# Binding changes in a nanobody against acetone carboxylase

Target, acetone carboxylase (possibly one domain of it): MNFPGLSDTSSPSPSTPQCSAKGCRADAVWVLAWNNPKVHTPERRKTWLACEEHREHLSKFLGMRGFLKDVVRLTDWESSAADR

Starting nanobody, numbered sequentially along the chain: QVQLQESGGGLVQAGGSLRLSCAASGRIGDDDTMGWFRQAPGKEREFVAAIDWSDGYTNYADSVKGRFTISRDNAKNTVYLQMNSLKPEDTAVYYCAALLMDPGGYLKDYWGQGTQVTVSS

The predicted pose of the binder on its target:
């Protein structure tokens, strides 16, 4: 199952999803769930992925505007997606 | 840097229709949102409609649901607002917005200069 907002969903997945930070190719270990309340309904969730190095930086970008809704481990996010 | 150019505003009778267009110069990315806000004299700017650029997810203000439709043409870098069954309460300056969500860069909102929509009785 391909994760929303992750790499190319039309091809066989590589081994792991990658960090969303520009130019980063590290494996993602965190999901940053976010919502822009100016334009999204409250239940809409978009995701960025983060490696450990970029977790705090990307979280702060989203948090400064009030967009960050959750920061969870990718493995926990994938388990939750399977339950849905 | 994104510049936005609105067009399509004007004067219309109640019950009529208008179609607004907004062309964006510059890249609109997968996590970016384009949309429309409006501001009537003496009132705060309010949300009208938005569309997420990559998957076409839409959201509408309750006051326009069923009457307005937002759409996009990714090839033309353009968003549209079809406004049907217009009411005098829809009279406002309509602003196009591009809300950029670049994970390696900037969370920045860009706004057009606005186009006047006037709905007469």
């Amino acid at each position: 199952m391909n994760f929303p907002g992750l790499s190319d969903t039309s091809s066989p997945s590589p081994s792991t999803p990658q960090c969303s930070a520009k130019g980063c190719r590290a494996d993602a270990v965190w999901v940053l769930a976010w919502n822009n309340p100016k334009v999204h309904t409250p239940e809409r969730r978009k995701t960025w992925l983060a490696c450990e190095e970029h977790r705090e930086h990307l979280s702060k970008f989203l948090g400064m505007r009030g967009f960050l809704k959750d920061v969870v481990r990718l493995t926990d996010w994938e388990s939750s997606a399977a339950d849905r | 840097q994104v510049q936005l150019q609105e067009s399509g505003g004007g004067l219309v009778q109640a019950g009529g229709s208008l179609r607004l267009s907004c062309a964006a110069s510059g890249r609109i990315g997968d996590d970016d949102t384009m949309g429309w806000f409006r501001q009537a004299p003496g009132k705060e700017r309010e949300f009208v409609a938005a569309i997420d650029w990559s998957d076409g997810y839409t959201n509408y203000a309750d006051s326009v649901k069923g009457r307005f439709t937002i759409s996009r043409d990714n090839a033309k870098n353009t968003v549209y607002l079809q406004m049907n069954s217009l009411k005098p309460e829809d009279t406002a300056v309509y602003y196009c917005a591009a809300l950029l969500m670049d994970p390696g860069g900037y969370l920045k909102d860009y706004w057009g200069q606005g186009t006047q929509v006037t709905v007469s009785s």

All structures and effects described here were computed, and none was confirmed by experiment.

## Trial 1: threonine 33 to valine, tyrosine 57 to phenylalanine, aspartate 109 to leucine

This variant was predicted to bind far worse than the starting design, which remained the current lead. In the lead, binder Thr33 rested against target Val39, Tyr57 hydrogen-bonded to target Thr41, and Asp109 paired with target Lys38. Each change removed a polar group, but the variant could not be placed reliably, so the cause stayed uncertain.

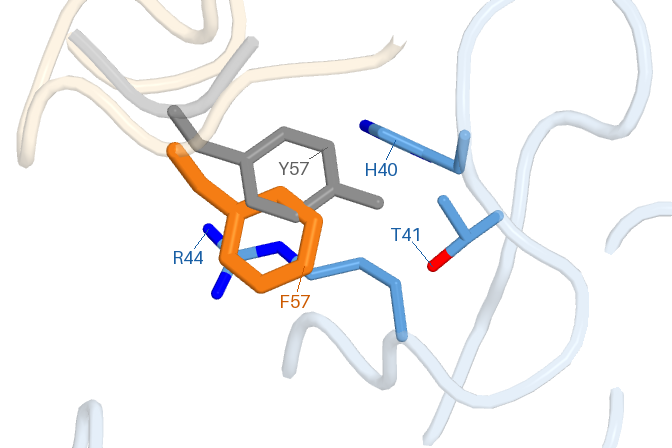
Tyrosine 57 to phenylalanine, with the old side chain gray, the new one orange, and target His40, Thr41 and Arg44 blue. In every panel, a dashed line is a polar contact in that particular model; the description keeps to bonds found in a majority of the models.

## Trial 2: proline 103 to histidine, leucine 107 to phenylalanine, aspartate 109 to phenylalanine

The computed effect on binding was unfavorable. Binder His103 added hydrogen bonds to target Ser20 and Trp48, while Phe107 traded target Phe61 for Phe67. Phe109 gave up the salt bridge to target Lys38, and binder Phe37 and Tyr57 also lost contacts. The losses apparently outweighed the new bonds.

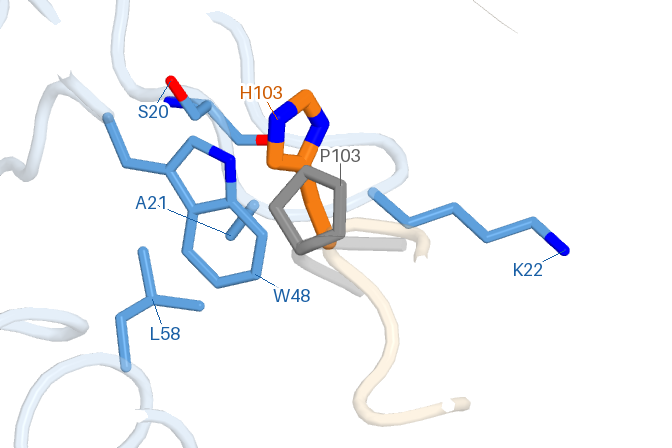
Proline 103 to histidine, with target Ser20, Ala21 and Trp48.

## Trial 3: aspartate 30 to methionine, asparagine 59 to glycine, leucine 107 to isoleucine

With these changes, binding was expected to be poorer. Binder position 30 still only grazed target Lys46, and Ile107 kept leucine's contacts with target Phe61 and Arg65. Gly59, however, lost asparagine's hydrogen bond to the target's Val39 backbone, and binder Tyr57 let go of the Thr41 backbone. A looser hold on that target loop may have mattered more than new bonds to Lys46.

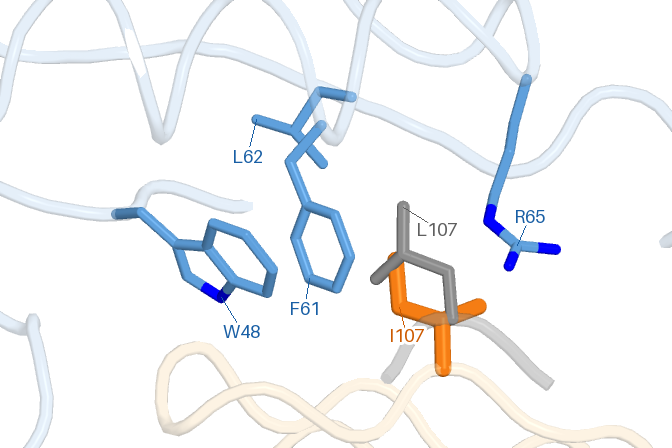
Leucine 107 to isoleucine, with target Phe61, Leu62 and Arg65.

## Trial 4: aspartate 109 to glutamate

The glutamate variant was predicted to bind about as well as the starting design, which stayed in place. The longer acid kept the salt bridge to target Lys38, although binder Tyr57 and Leu107 shed some contacts. Charge seemed more important here than length.

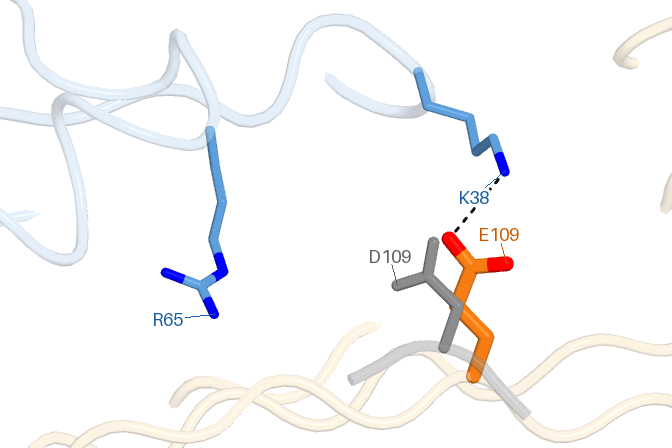
Aspartate 109 to glutamate, with target Lys38 and Arg65.

## Trial 5: glycine 105 to methionine, tyrosine 106 to methionine, leucine 107 to alanine

The modelled effect on binding was favorable, and all three CDR3 changes entered the current lead. Binder Met105 reached target Lys22, Met106 brushed Phe61, and Ala107 still met Phe61 and Arg65. The backbone of binder Gly104 gained a hydrogen bond to target His57. A smaller residue at 107 perhaps let the loop settle against the target helix, though that change was not tested alone.

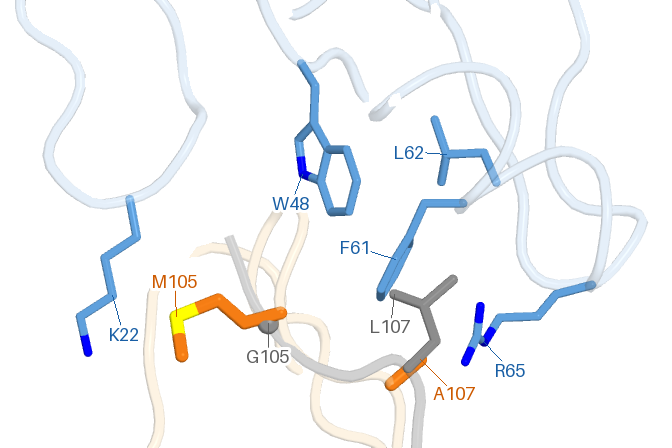
Leucine 107 to alanine and glycine 105 to methionine, with target Lys22, Phe61 and Arg65.

## Trial 6: aspartate 52 to phenylalanine, proline 103 to serine, alanine 107 to glycine

With this combination, predicted binding was far poorer, and no dependable arrangement of the complex emerged. In the lead, binder Asp52 engaged target His40 and Arg44, Pro103 lay against Ser20 and Trp48, and Ala107 touched the helix. Losing the acid and making CDR3 more flexible were both plausible costs.

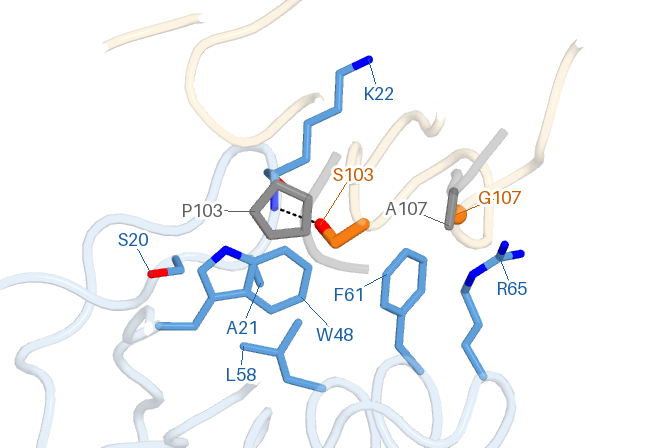
Proline 103 to serine and alanine 107 to glycine, with target Ser20, Trp48, Phe61 and Arg65.

## Trial 7: methionine 106 to tyrosine

The variant with tyrosine restored was predicted to bind better and became the current lead. Either residue only skimmed target Phe61, so direct contact did not explain the gain. Elsewhere, binder Asp52 gained a salt bridge to target Lys46 as Asp30 lost a backbone hydrogen bond to it, suggesting an indirect effect.

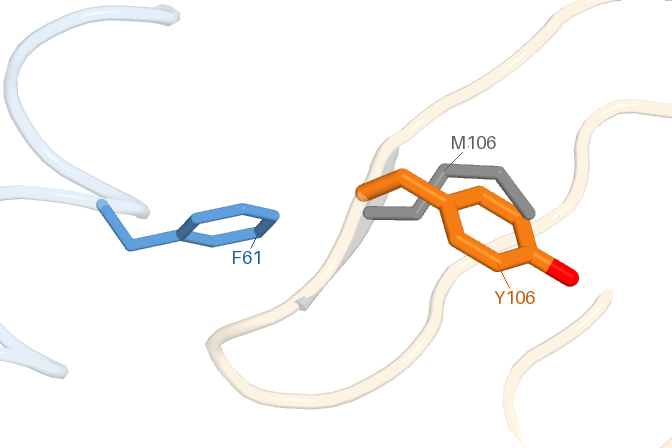
Methionine 106 to tyrosine, with target Phe61.

## Trial 8: methionine 105 to serine

The computed effect on binding was neutral, and the lead kept its methionine. Binder Ser105 gave up the contact with target Lys22 and lay only lightly against Phe61. Reaching Lys22 therefore appeared to be worth little.

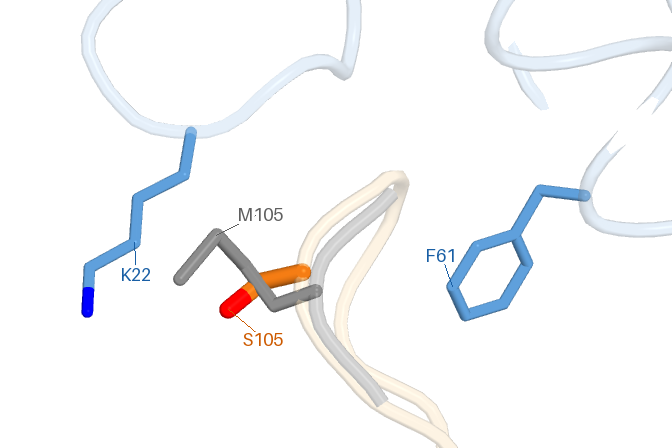
Methionine 105 to serine, with target Lys22 and Phe61.

## Trial 9: leucine 99 to phenylalanine, methionine 101 to isoleucine, methionine 105 to threonine

With these changes, binding was expected to improve, and all three passed into the current lead. Binder Phe99 covered target Val39, as leucine had. Ile101 kept methionine's contacts with target Trp34, Trp48 and Phe67 and added Phe61, while Thr105 left Lys22. The branched isoleucine may have fitted this aromatic cluster more snugly, but its share could not be separated.

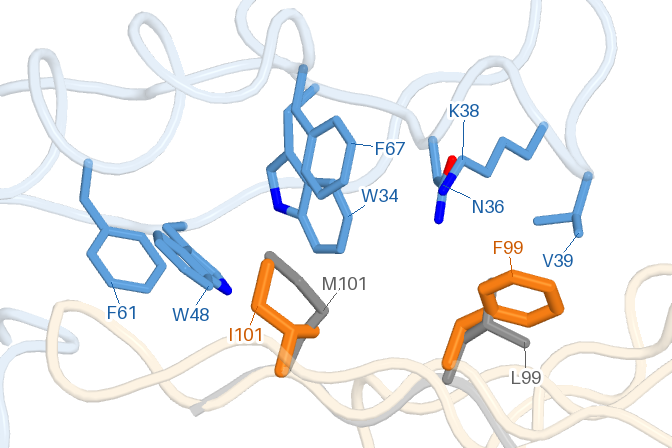
Methionine 101 to isoleucine and leucine 99 to phenylalanine, with target Trp34, Val39, Trp48, Phe61 and Phe67.

## Trial 10: aspartate 52 to tyrosine, proline 103 to serine, tyrosine 106 to glycine

This variant was predicted to bind far worse than the current lead. Binder Tyr52 touched target His40 and Lys46 but lost the hydrogen bond to His40 and the salt bridges to Arg44 and Lys46. Ser103 bonded to the target's Ser20 backbone, Gly106 made only glancing contact, and Tyr57 loosened. Removing an acid from a basic patch was a likely contributor.

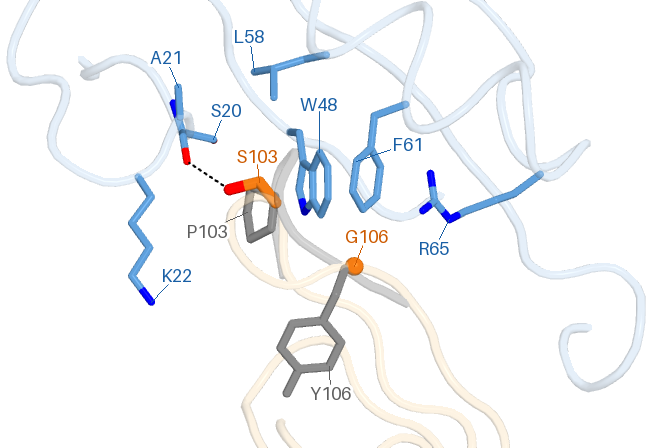
Proline 103 to serine and tyrosine 106 to glycine, with target Ser20, Trp48, Phe61 and Arg65.

## Trial 11: proline 103 to alanine

The modelled effect on binding was neutral, so proline stayed. Binder Ala103 sat against target Ser20 and Trp48 just as proline had. A small nonpolar side chain seemed sufficient, even without the ring's rigidity.

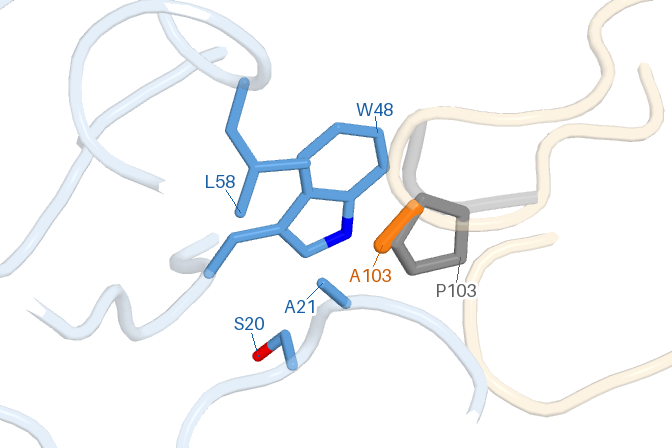
Proline 103 to alanine, with target Ser20 and Trp48.

## Trial 12: aspartate 30 to leucine, isoleucine 101 to valine, proline 103 to leucine

Binding was expected to be poorer with these changes. Binder Leu30 stayed peripheral, and Leu103 extended to target Ala21 and Leu58. The shorter Val101 lost target Phe61 and Phe67, and Ala107 also left Phe61. The added reach at 103 apparently did not compensate for an underfilled aromatic cluster.

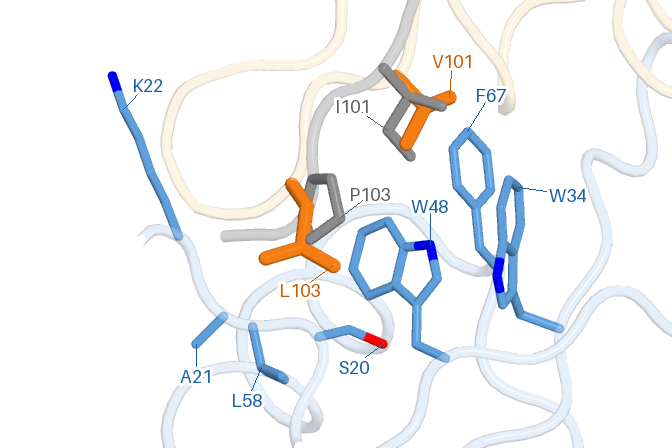
Proline 103 to leucine and isoleucine 101 to valine, with target Ala21, Trp48, Leu58 and Phe67.

## Trial 13: aspartate 32 to asparagine, isoleucine 101 to threonine, proline 103 to leucine

This variant was predicted to bind far worse. Binder Asn32 lost the aspartate's faint contact with target Lys46, and Leu103 merely matched proline's partners. Thr101 lost target Phe67 and brought a hydroxyl among aromatic rings, where shedding its water was probably costly.

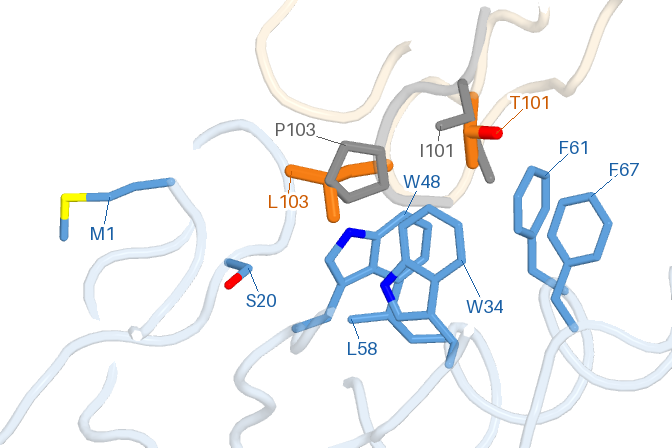
Isoleucine 101 to threonine and proline 103 to leucine, with target Trp34, Trp48, Phe61 and Phe67.

## Trial 14: phenylalanine 99 to leucine, isoleucine 101 to valine, threonine 105 to isoleucine

The computed effect on binding was unfavorable. Binder Leu99 touched target Lys38 as well as Val39, and Ile105 reached Lys22. Val101 again fell short of target Phe61 and Phe67, which strengthened the case for a longer side chain there without isolating it.

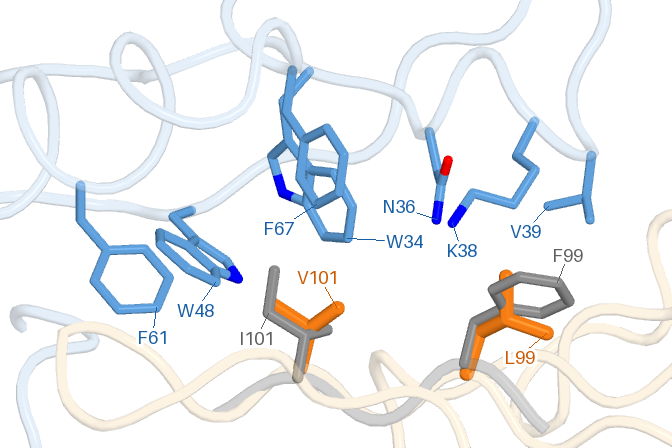
Isoleucine 101 to valine and phenylalanine 99 to leucine, with target Lys38, Val39, Phe61 and Phe67.

## Trial 15: aspartate 31 to methionine, alanine 50 to leucine, tyrosine 106 to leucine

With this set, predicted binding was far poorer. Binder Met31 kept a backbone hydrogen bond to target Lys46 but lost the contact with Trp34 and the hydrogen bond to Trp48. Leu50 spread onto target His40 while binder Thr33 came off Val39, hinting at crowding. Leu106, like tyrosine, hardly engaged the target.

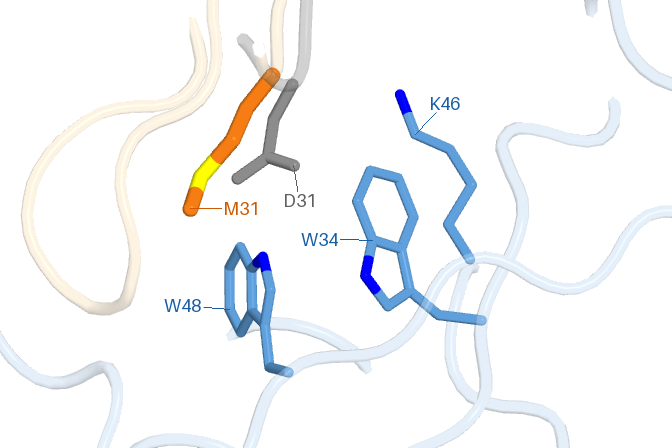
Aspartate 31 to methionine, with target Trp34, Lys46 and Trp48.

## Trial 16: aspartate 31 to serine, threonine 33 to isoleucine, aspartate 52 to valine

This variant was predicted to bind far worse, and its position on the target was too uncertain to read contacts from. It lacked binder acids that had held target Trp48, His40, Arg44 and Lys46, and it added bulk beside Val39. Either could have upset the fit.

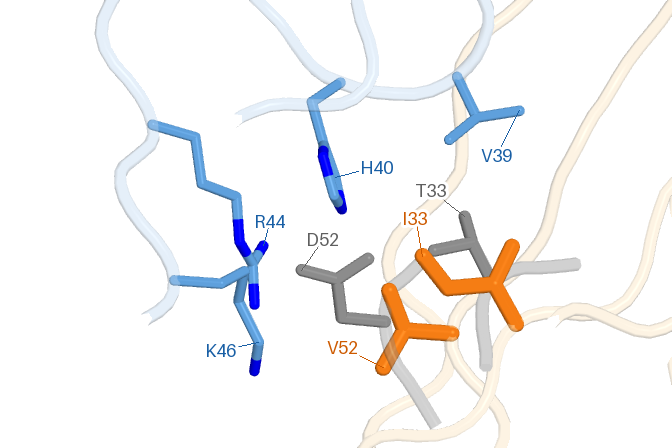
Aspartate 52 to valine and threonine 33 to isoleucine, with target Val39, His40, Arg44 and Lys46.

## Trial 17: threonine 33 to leucine

The modelled effect on binding was unfavorable. Binder Leu33 touched target His40 as well as Val39, but Tyr57 lost its hydrogen bond to the target's Thr41 backbone, and Asp31 swapped its backbone bond to Lys46 for a salt bridge. The larger side chain probably nudged the target loop out of position.

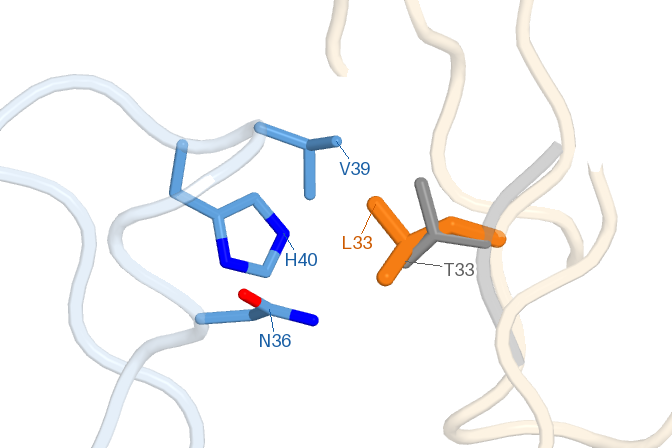
Threonine 33 to leucine, with target Asn36, Val39 and His40.

## The final design

The best design came from trial 9, with a confidently modelled interface and far better predicted binding than the start. Its net changes, all in CDR3, were leucine 99 to phenylalanine, methionine 101 to isoleucine, glycine 105 to threonine and leucine 107 to alanine.

Final sequence: QVQLQESGGGLVQAGGSLRLSCAASGRIGDDDTMGWFRQAPGKEREFVAAIDWSDGYTNYADSVKGRFTISRDNAKNTVYLQMNSLKPEDTAVYYCAAFLIDPGTYAKDYWGQGTQVTVSS

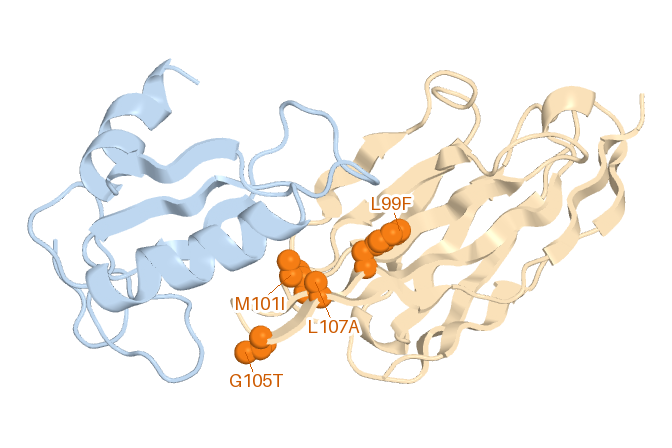
The final complex, with the target pale blue, the binder pale orange and the side chains that differ from the start as orange spheres.

## What this target wants

The predictions favored a nonpolar cradle for target Val39, built from binder Thr33, Phe37, Phe47, Ala50 and Phe99, with positions 33 and 50 kept small. Polar groups surrounded it. Binder Asp52 and Asp55 met the target's basic patch around Arg44, Asp31 bonded to Lys46 and Trp48, and Tyr57 and Asn59 held the backbone of the Val39 loop. Either acid at binder position 109 served for target Lys38.

In CDR3, the predictions favored isoleucine at 101 among target Trp34, Trp48, Phe61 and Phe67, proline or alanine at 103, and tyrosine over methionine at 106. The best designs also had Ala107 against the target helix and Gly104 bonded to His57, while position 105 was tolerant.

They argued against replacing the interface acids with uncharged residues, shortening position 101 or making it polar, and adding bulk beside target Val39. Most of these warnings came from combined changes, with only leucine at 33 tested alone. Extra contacts repeatedly failed to help when existing hydrogen bonds, salt bridges or aromatic packing were lost along the way.